Student: The target is a GIY-YIG domain-containing protein from Pseudomonadota: MLNSFQHPPRQQRRPHGSFVKGVTMPKQPCVYILASQPMGTLYIGVTAHLLERIYQHRRGEIPGFTQLHKVHRLVRYEFFATMHEAIAREKQLKRWHRQWKINLIESDNPHWTDLAVALGLEPLASRAPHGGS

The starting nanobody, numbered sequentially along its chain, is: EVQLQASGGGFVQPGGSLRLSCAASGSTFSTYLMGWFRQAPGKEREFVSAIFPGISGYSYYADSVKGRFTISRDNSKNTVYLQMNSLRAEDTATYYCAPFKPLRWVSSYKYWGQGTQVTVSS

The two are predicted to dock like this:
Amino acid sequence: MLNSFQHPPRQQRRPHGSFVKGVTMPKQPCVYILASQPMGTLYIGVTAHLLERIYQHRRGEIPGFTQLHKVHRLVRYEFFATMHEAIAREKQLKRWHRQWKINLIESDNPHWTDLAVALGLEPLASRAPHGGS
Amino acid sequence: EVQLQASGGGFVQPGGSLRLSCAASGSTFSTYLMGWFRQAPGKEREFVSAIFPGISGYSYYADSVKGRFTISRDNSKNTVYLQMNSLRAEDTATYYCAPFKPLRWVSSYKYWGQGTQVTVSS
């Protein structure tokens, strides 16, 4: 089993207690920015549980704008000590001109890389309807 | 595809300090959520600490090590560090570094590398 590694009966297991024993992601206030694509539609949100929230967006479990417009690529996130601070930052960013949001994203993520992959989430599956690669 | 090598272990007295290093090969190290894990003989592998990539550098710690251990990252050297202070006998274990994968069970030593032994003995 270990050397001839076989994913247990799940090729794509759902996230239920999926961490190594003793892993509990602590609550951490966070503002995040989703994009549909580089230079695409932007969505700004706030959460205390970034990984779970991004996973929920990707599964379409959060009804509304991001589900309807396929705004799922995580392009920026910022941690805060308190929810008050995170909510204030979220409100600030929502009032910014679009170009200022783009400049912020590109300051640390110039290629609009999906940051969720580095956090251990699966890449967004861009399954082409007809034999895209 | 990231290959990881943990080092810096050794023998130390209780209350002592060690600094572990985890060097990665490959071009994507700087974008990964990286973690330290440990396993004592006869026990299951457990989480020690993790560090987010990118601008925040936000870090998480298991309750048993919080306040004593500090994780850090030097992306220019593709290296993650674990500074361990105020060491105790219960910190004795083989320490591993790996990319943190919250949605998958990791059961291959390929992800864990060889590890480095830390022994805290009075």

Tutor: Every structure and every effect of a sequence change here is inferred from computer predictions, not measured.

Student: Does Y58V make the binder–target association less stable?

Tutor: No, association is predicted to become more stable. In CDR2, Y58 rests against target Q28 and F79 and hydrogen-bonds to Q28. Valine gives up that bond but touches both residues. The binder shifts, its F100 leaving target M25 and its framework D63 gaining a backbone hydrogen bond with target G22. A smaller side chain may let it settle better. This becomes the template, the best design so far.

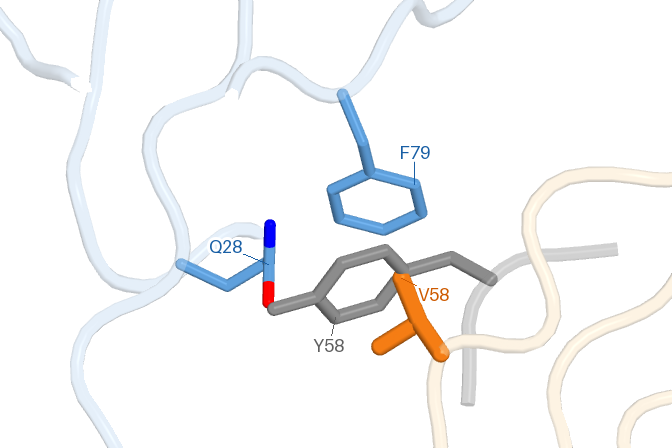
Y58V beside target Q28 and F79, with the old side chain gray, the new one orange and target residues blue. These views use one predicted model apiece and draw its polar contacts as dashes; some don't hold up in repeat predictions, and the text doesn't count them.

Student: Would P53W be a step backward for this binder?

Tutor: Yes, predicted binding worsens sharply. P53 in CDR2 lies against target L119, and with tryptophan the binder cannot be placed reliably. The compact proline may both fit this spot and hold the loop in shape.

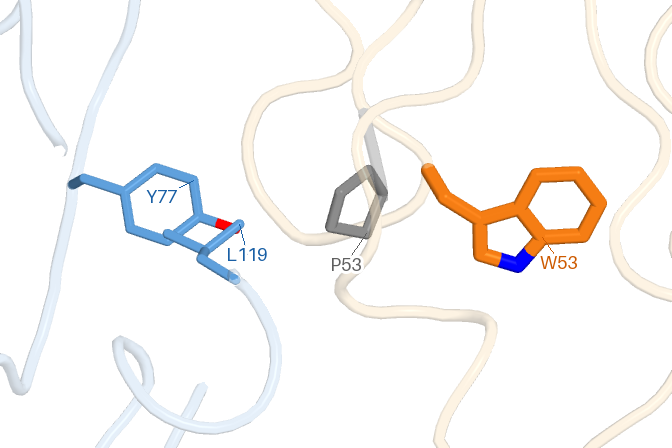
P53W with target Y77 and L119.

Student: Does the K101L variant retain less affinity than the template?

Tutor: Yes, it is predicted to retain less. K101 in CDR3 leans on target G120, which leucine only grazes. As the binder shifts, its P102 trades target F19 for E122, and its D63 loses the bond to target G22. A longer, flexible side chain may suit this position better.

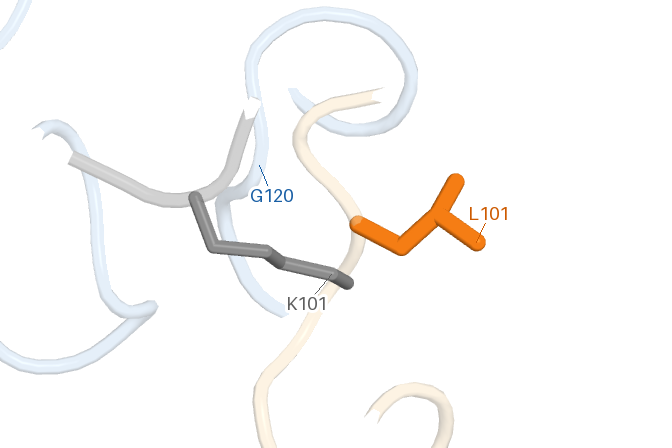
K101L near target G120, with the old binder laid onto the new pose.

Student: Should L33I with F52V and R104K be considered a gain-of-binding variant?

Tutor: No, it loses much of its predicted binding and has no dependable placement. In the template, L33 in CDR1 touches target L119 and forms a backbone hydrogen bond with A118. F52 in CDR2 covers target L51, F79 and L119, while R104 in CDR3 makes a salt bridge with target E122. Losing the ring from that hydrophobic patch is a plausible cause, but the replacements cannot be separated.

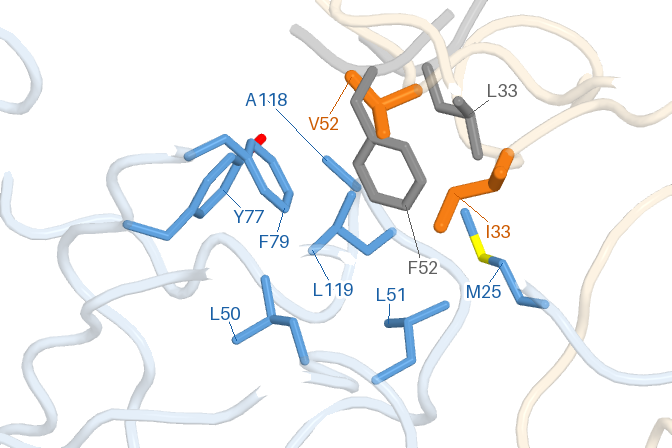
F52V and L33I among target L51, F79, A118 and L119.

Student: Explain whether combining Y32R, F52L and L103V gains or loses affinity.

Tutor: It loses a great deal of predicted affinity, and its position on the target is uncertain. Y32 in CDR1 normally meets target A118, and L103 in CDR3 meets target F19, Y55 and L121. This candidate puts a charge beside the alanine and shrinks the hydrophobic side chains at binder positions 52 and 103. Any of these could matter.

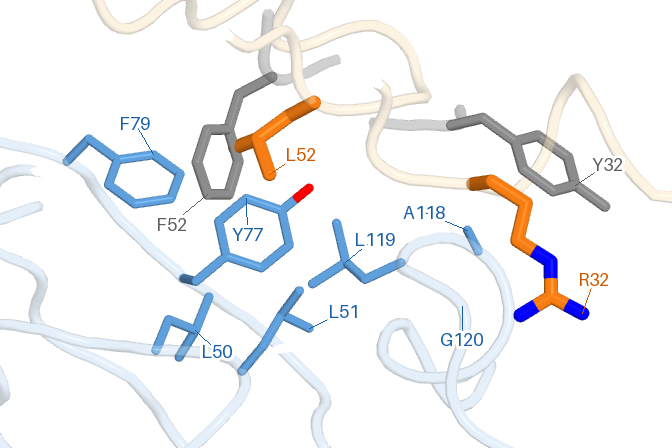
F52L and Y32R near target L51, F79, A118 and L119.

Student: Do T31V and P53N together make the association less stable?

Tutor: Yes, far less stable in the prediction, with no trustworthy binding arrangement. T31 in CDR1 only brushes target A118, whereas P53 sits on target L119. With the P53W result, this suggests the proline matters, though T31V may contribute.

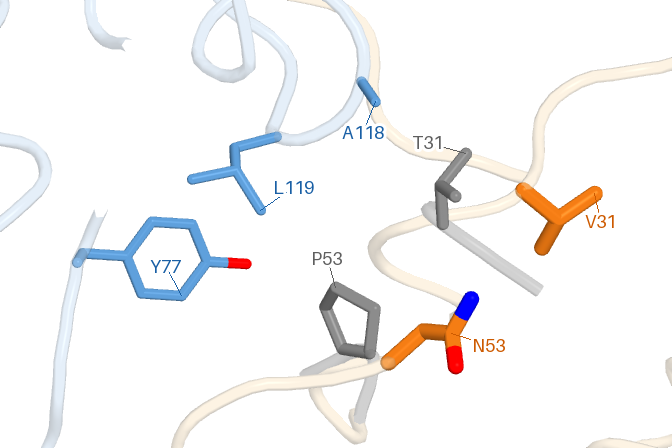
P53N and T31V near target A118 and L119, with the variant laid onto the earlier pose.

Student: Would Y32P with P102S be a step backward?

Tutor: Yes, modelled binding worsens greatly, and the binder sits differently. Proline at 32 scarcely reaches target A118. In CDR3, P102 nestles against target F19, L51 and G120, while serine offers just a backbone hydrogen bond to G120. Lost hydrophobic contact or altered loop shapes could be responsible.

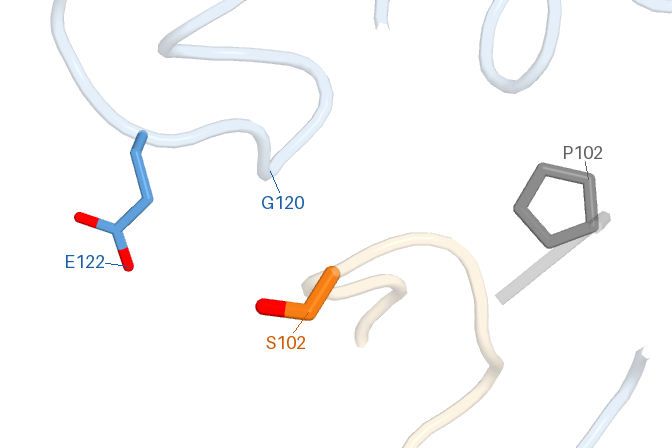
P102S near target G120 and E122, with the old binder laid onto the new pose.

Student: Does the variant with S56I and L103F retain less affinity than the template?

Tutor: No, it is predicted to hold far more. Position 56 in CDR2 skims target F79 either way. F103 keeps leucine's contacts with target F19, Y55 and L121 and adds S18, L51 and E52. The binder shifts so that its L33 reaches target L51, and its framework Y60 touches target F19 and hydrogen-bonds to Q28. The broad ring filling a largely hydrophobic site is the likelier explanation, although it is not tested alone. Both replacements enter the template.

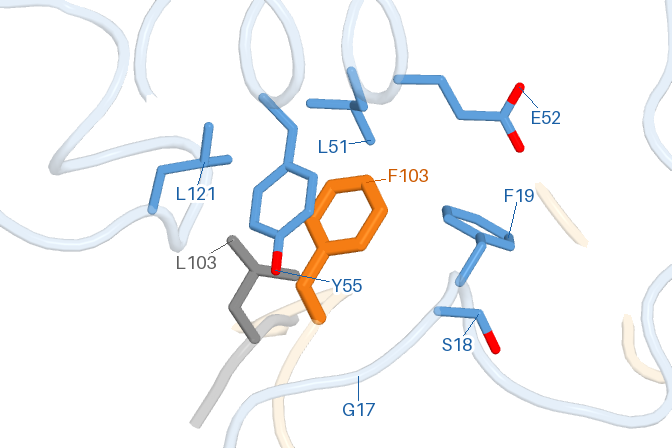
L103F among target S18, F19, L51, E52, Y55 and L121.

Student: Should Y32W with S107I be considered a gain-of-binding variant?

Tutor: No, predicted binding falls steeply, and no reliable complex emerges. Y32 rests on target A118, and S107 in CDR3 just grazes target P8. Both side chains grow, so crowding is possible, but these contacts do not identify the cause.

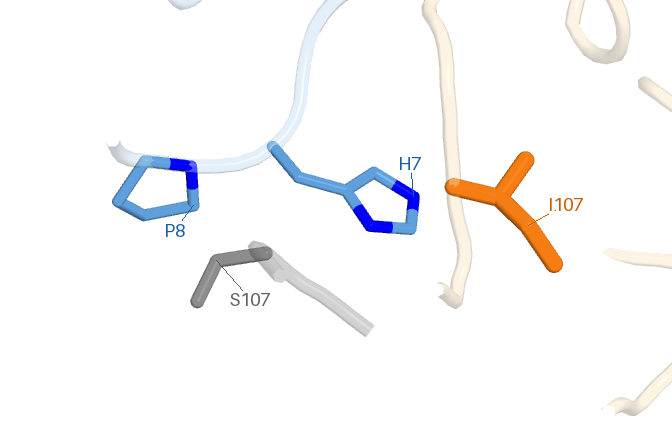
S107I near target H7 and P8, with the variant laid onto the earlier pose.

Student: Explain whether F103V with R104D gains or loses affinity.

Tutor: It loses predicted affinity heavily. Of the ring's partners, valine keeps only target Y55. R104 touches target P15 in this template, while aspartate finds no lasting partner. The binder shifts, its W105 meeting target V20, but the contacts that L33 and Y60 recently gained disappear. Valine probably underfills the site, and the charge reversal may add to the loss.

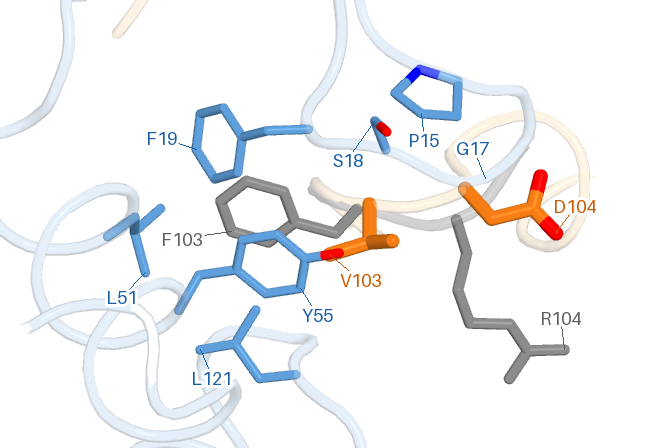
F103V and R104D with target P15, F19, L51, Y55 and L121.

Student: Do T31I and Y32L make the association less stable?

Tutor: No, predicted stability is about the same, so the template stays. Isoleucine sits more fully against target A118 than threonine does, and leucine keeps tyrosine's contact there, while the binder's P53 loses touch with target L119. Position 32 apparently can do without an aromatic ring, at least alongside I31.

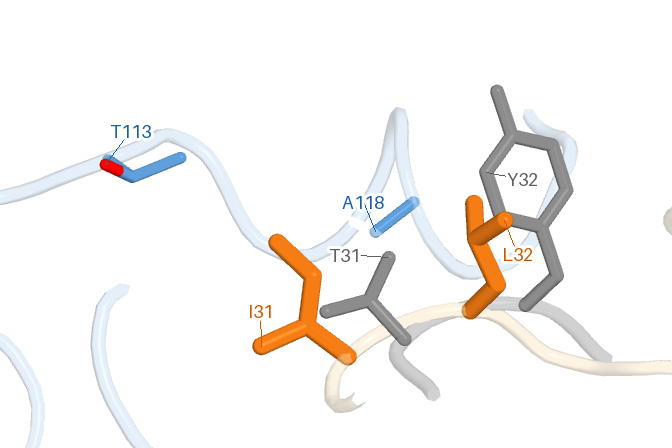
T31I and Y32L with target T113 and A118.

Student: Would V58A with F103I be a step backward?

Tutor: Yes, a long one in the prediction, leaving the binder's placement unresolved. Alanine offers less surface to target Q28 and F79, and isoleucine probably cannot span the site around target F19, L51 and Y55 as the ring does. Either could drive the loss.

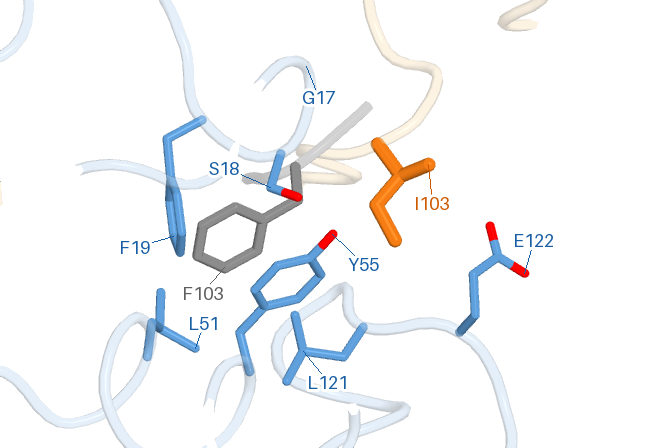
F103I among target F19, L51, Y55 and L121.

Student: Does the S59Q variant retain less affinity than the template?

Tutor: Yes, its predicted affinity is lower. S59 in CDR2 lightly touches target P26 and Q28, and glutamine brushes only P26. Next door, the binder's Y60 loses its hydrogen bond and packing with target Q28, and its P102 loses a backbone hydrogen bond with target V20. A small residue here may help its neighbor sit properly.

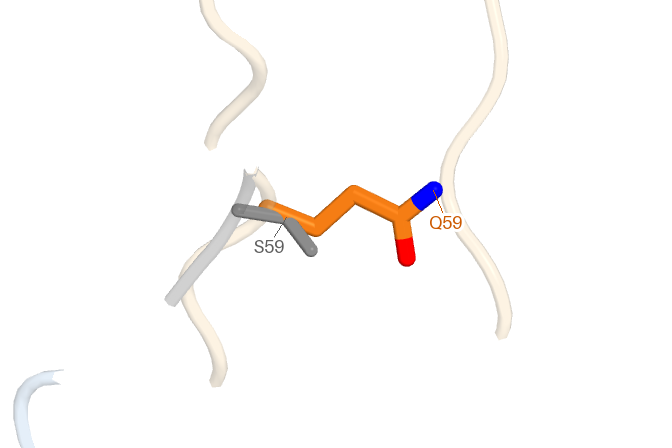
S59Q, with no target residue close enough to be drawn.

Student: Should L33M be considered a gain-of-binding variant?

Tutor: No, the predicted effect is neutral. Methionine keeps leucine's contacts with target L51 and L119 and the backbone hydrogen bond with A118, so either hydrophobic side chain seems to serve. The binder's I56 also reaches target Y77, without evident benefit. The template keeps leucine.

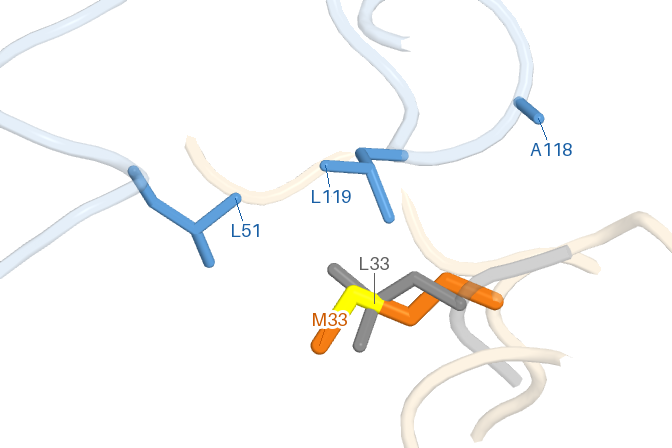
L33M with target L51, A118 and L119.

Student: Explain whether P102G with R104V gains or loses affinity.

Tutor: It loses much of its predicted affinity, and the model cannot settle where it binds. Glycine removes the ring lying against target F19, L51 and G120 and probably loosens CDR3. Valine replaces the arginine that touches target P15. Their separate effects are unknown.

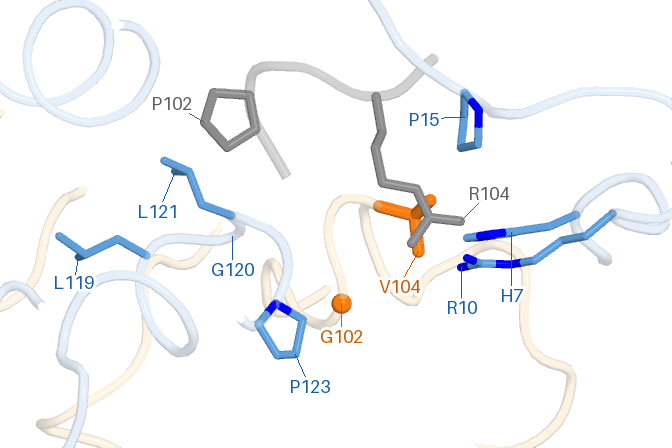
P102G and R104V near target P15, G120 and L121, with the variant laid onto the earlier pose.

Student: Do F103R, V106L and Y111F make the association less stable?

Tutor: Yes, computed stability drops sharply. CDR3 positions 106 and 111 have no consistent target contact before or after. R103 still touches target F19, Y55 and L121, and hydrogen-bonds to Y55 and the backbone of H16 and G17, but misses S18, L51 and E52. As the binder shifts, its L33, Y60 and D63 lose target L51, F19 and V23, respectively. The new bonds seem a poor exchange for the ring's fit.

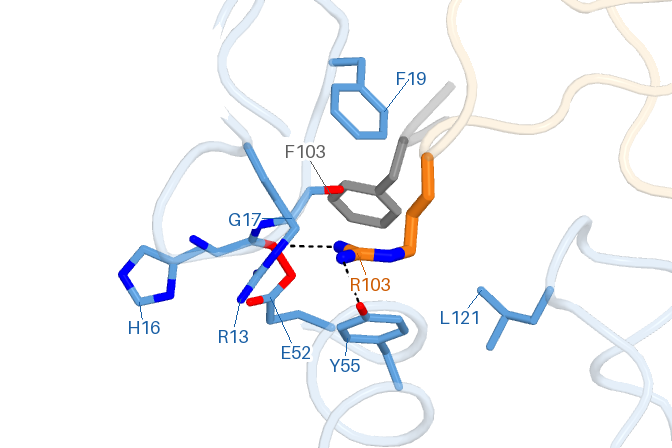
F103R near target H16, G17, F19, Y55 and L121, with the old binder laid onto the new pose.

Student: Would I55G with I56S and K101R be a step backward?

Tutor: No, it is a predicted step forward, and becomes the template. Position 55 in CDR2 has no stable target contact either way. The restored S56 sits against target F79 more fully than isoleucine, and R101 keeps lysine's contact with target G120. Glycine might let the loop relax, but the contacts do not show which replacement helps.

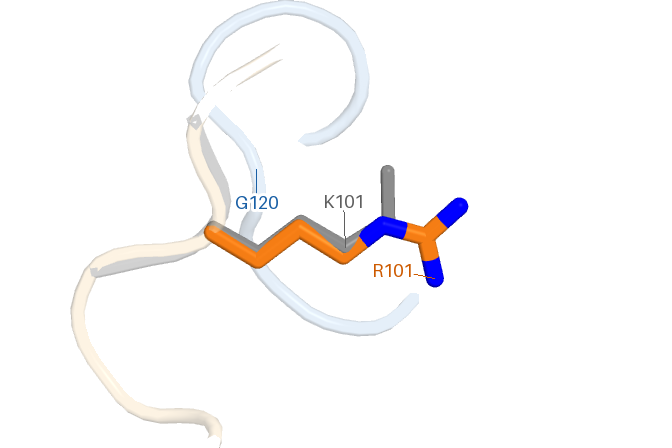
K101R beside target G120.

Student: Which design is best overall?

Tutor: This last one, predicted to bind far better than the start, with a confidently modelled interface. It carries I55G, Y58V, K101R and L103F: EVQLQASGGGFVQPGGSLRLSCAASGSTFSTYLMGWFRQAPGKEREFVSAIFPGGSGVSYYADSVKGRFTISRDNSKNTVYLQMNSLRAEDTATYYCAPFRPFRWVSSYKYWGQGTQVTVSS

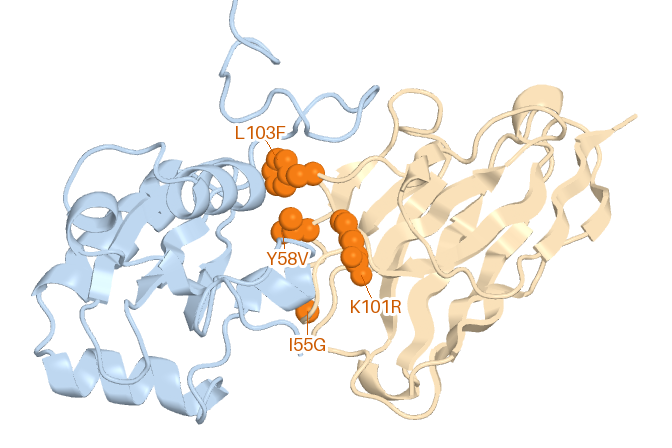
The final complex, with the target pale blue, the binder pale orange and side chains that differ from the start as orange spheres.

Student: What does this target want from a binder?

Tutor: The predictions favor hydrophobic coverage around target L51. In CDR3, that means phenylalanine at 103 against target F19, L51, Y55 and L121, with proline at 102. In CDR2, F52 spans target L50, L51, Y77, F79 and L119, with proline at 53. Position 33 takes leucine or methionine, its backbone bonded to target A118, and 32 takes tyrosine or, alongside I31, leucine.

Around these, they favor valine over tyrosine at 58, serine at 59, and lysine or arginine at 101. The binder's R104 pairs with target E122. The framework contributes too: Y60 hydrogen-bonds to target Q28, while F47, D63 and K66 hold the target loop from V20 to T24.

They argue against tryptophan at 53, glutamine at 59 and leucine at 101. Shrinking F52, replacing P102, or putting a smaller or charged residue at 103 also looks unfavorable, though that evidence comes only from combined replacements.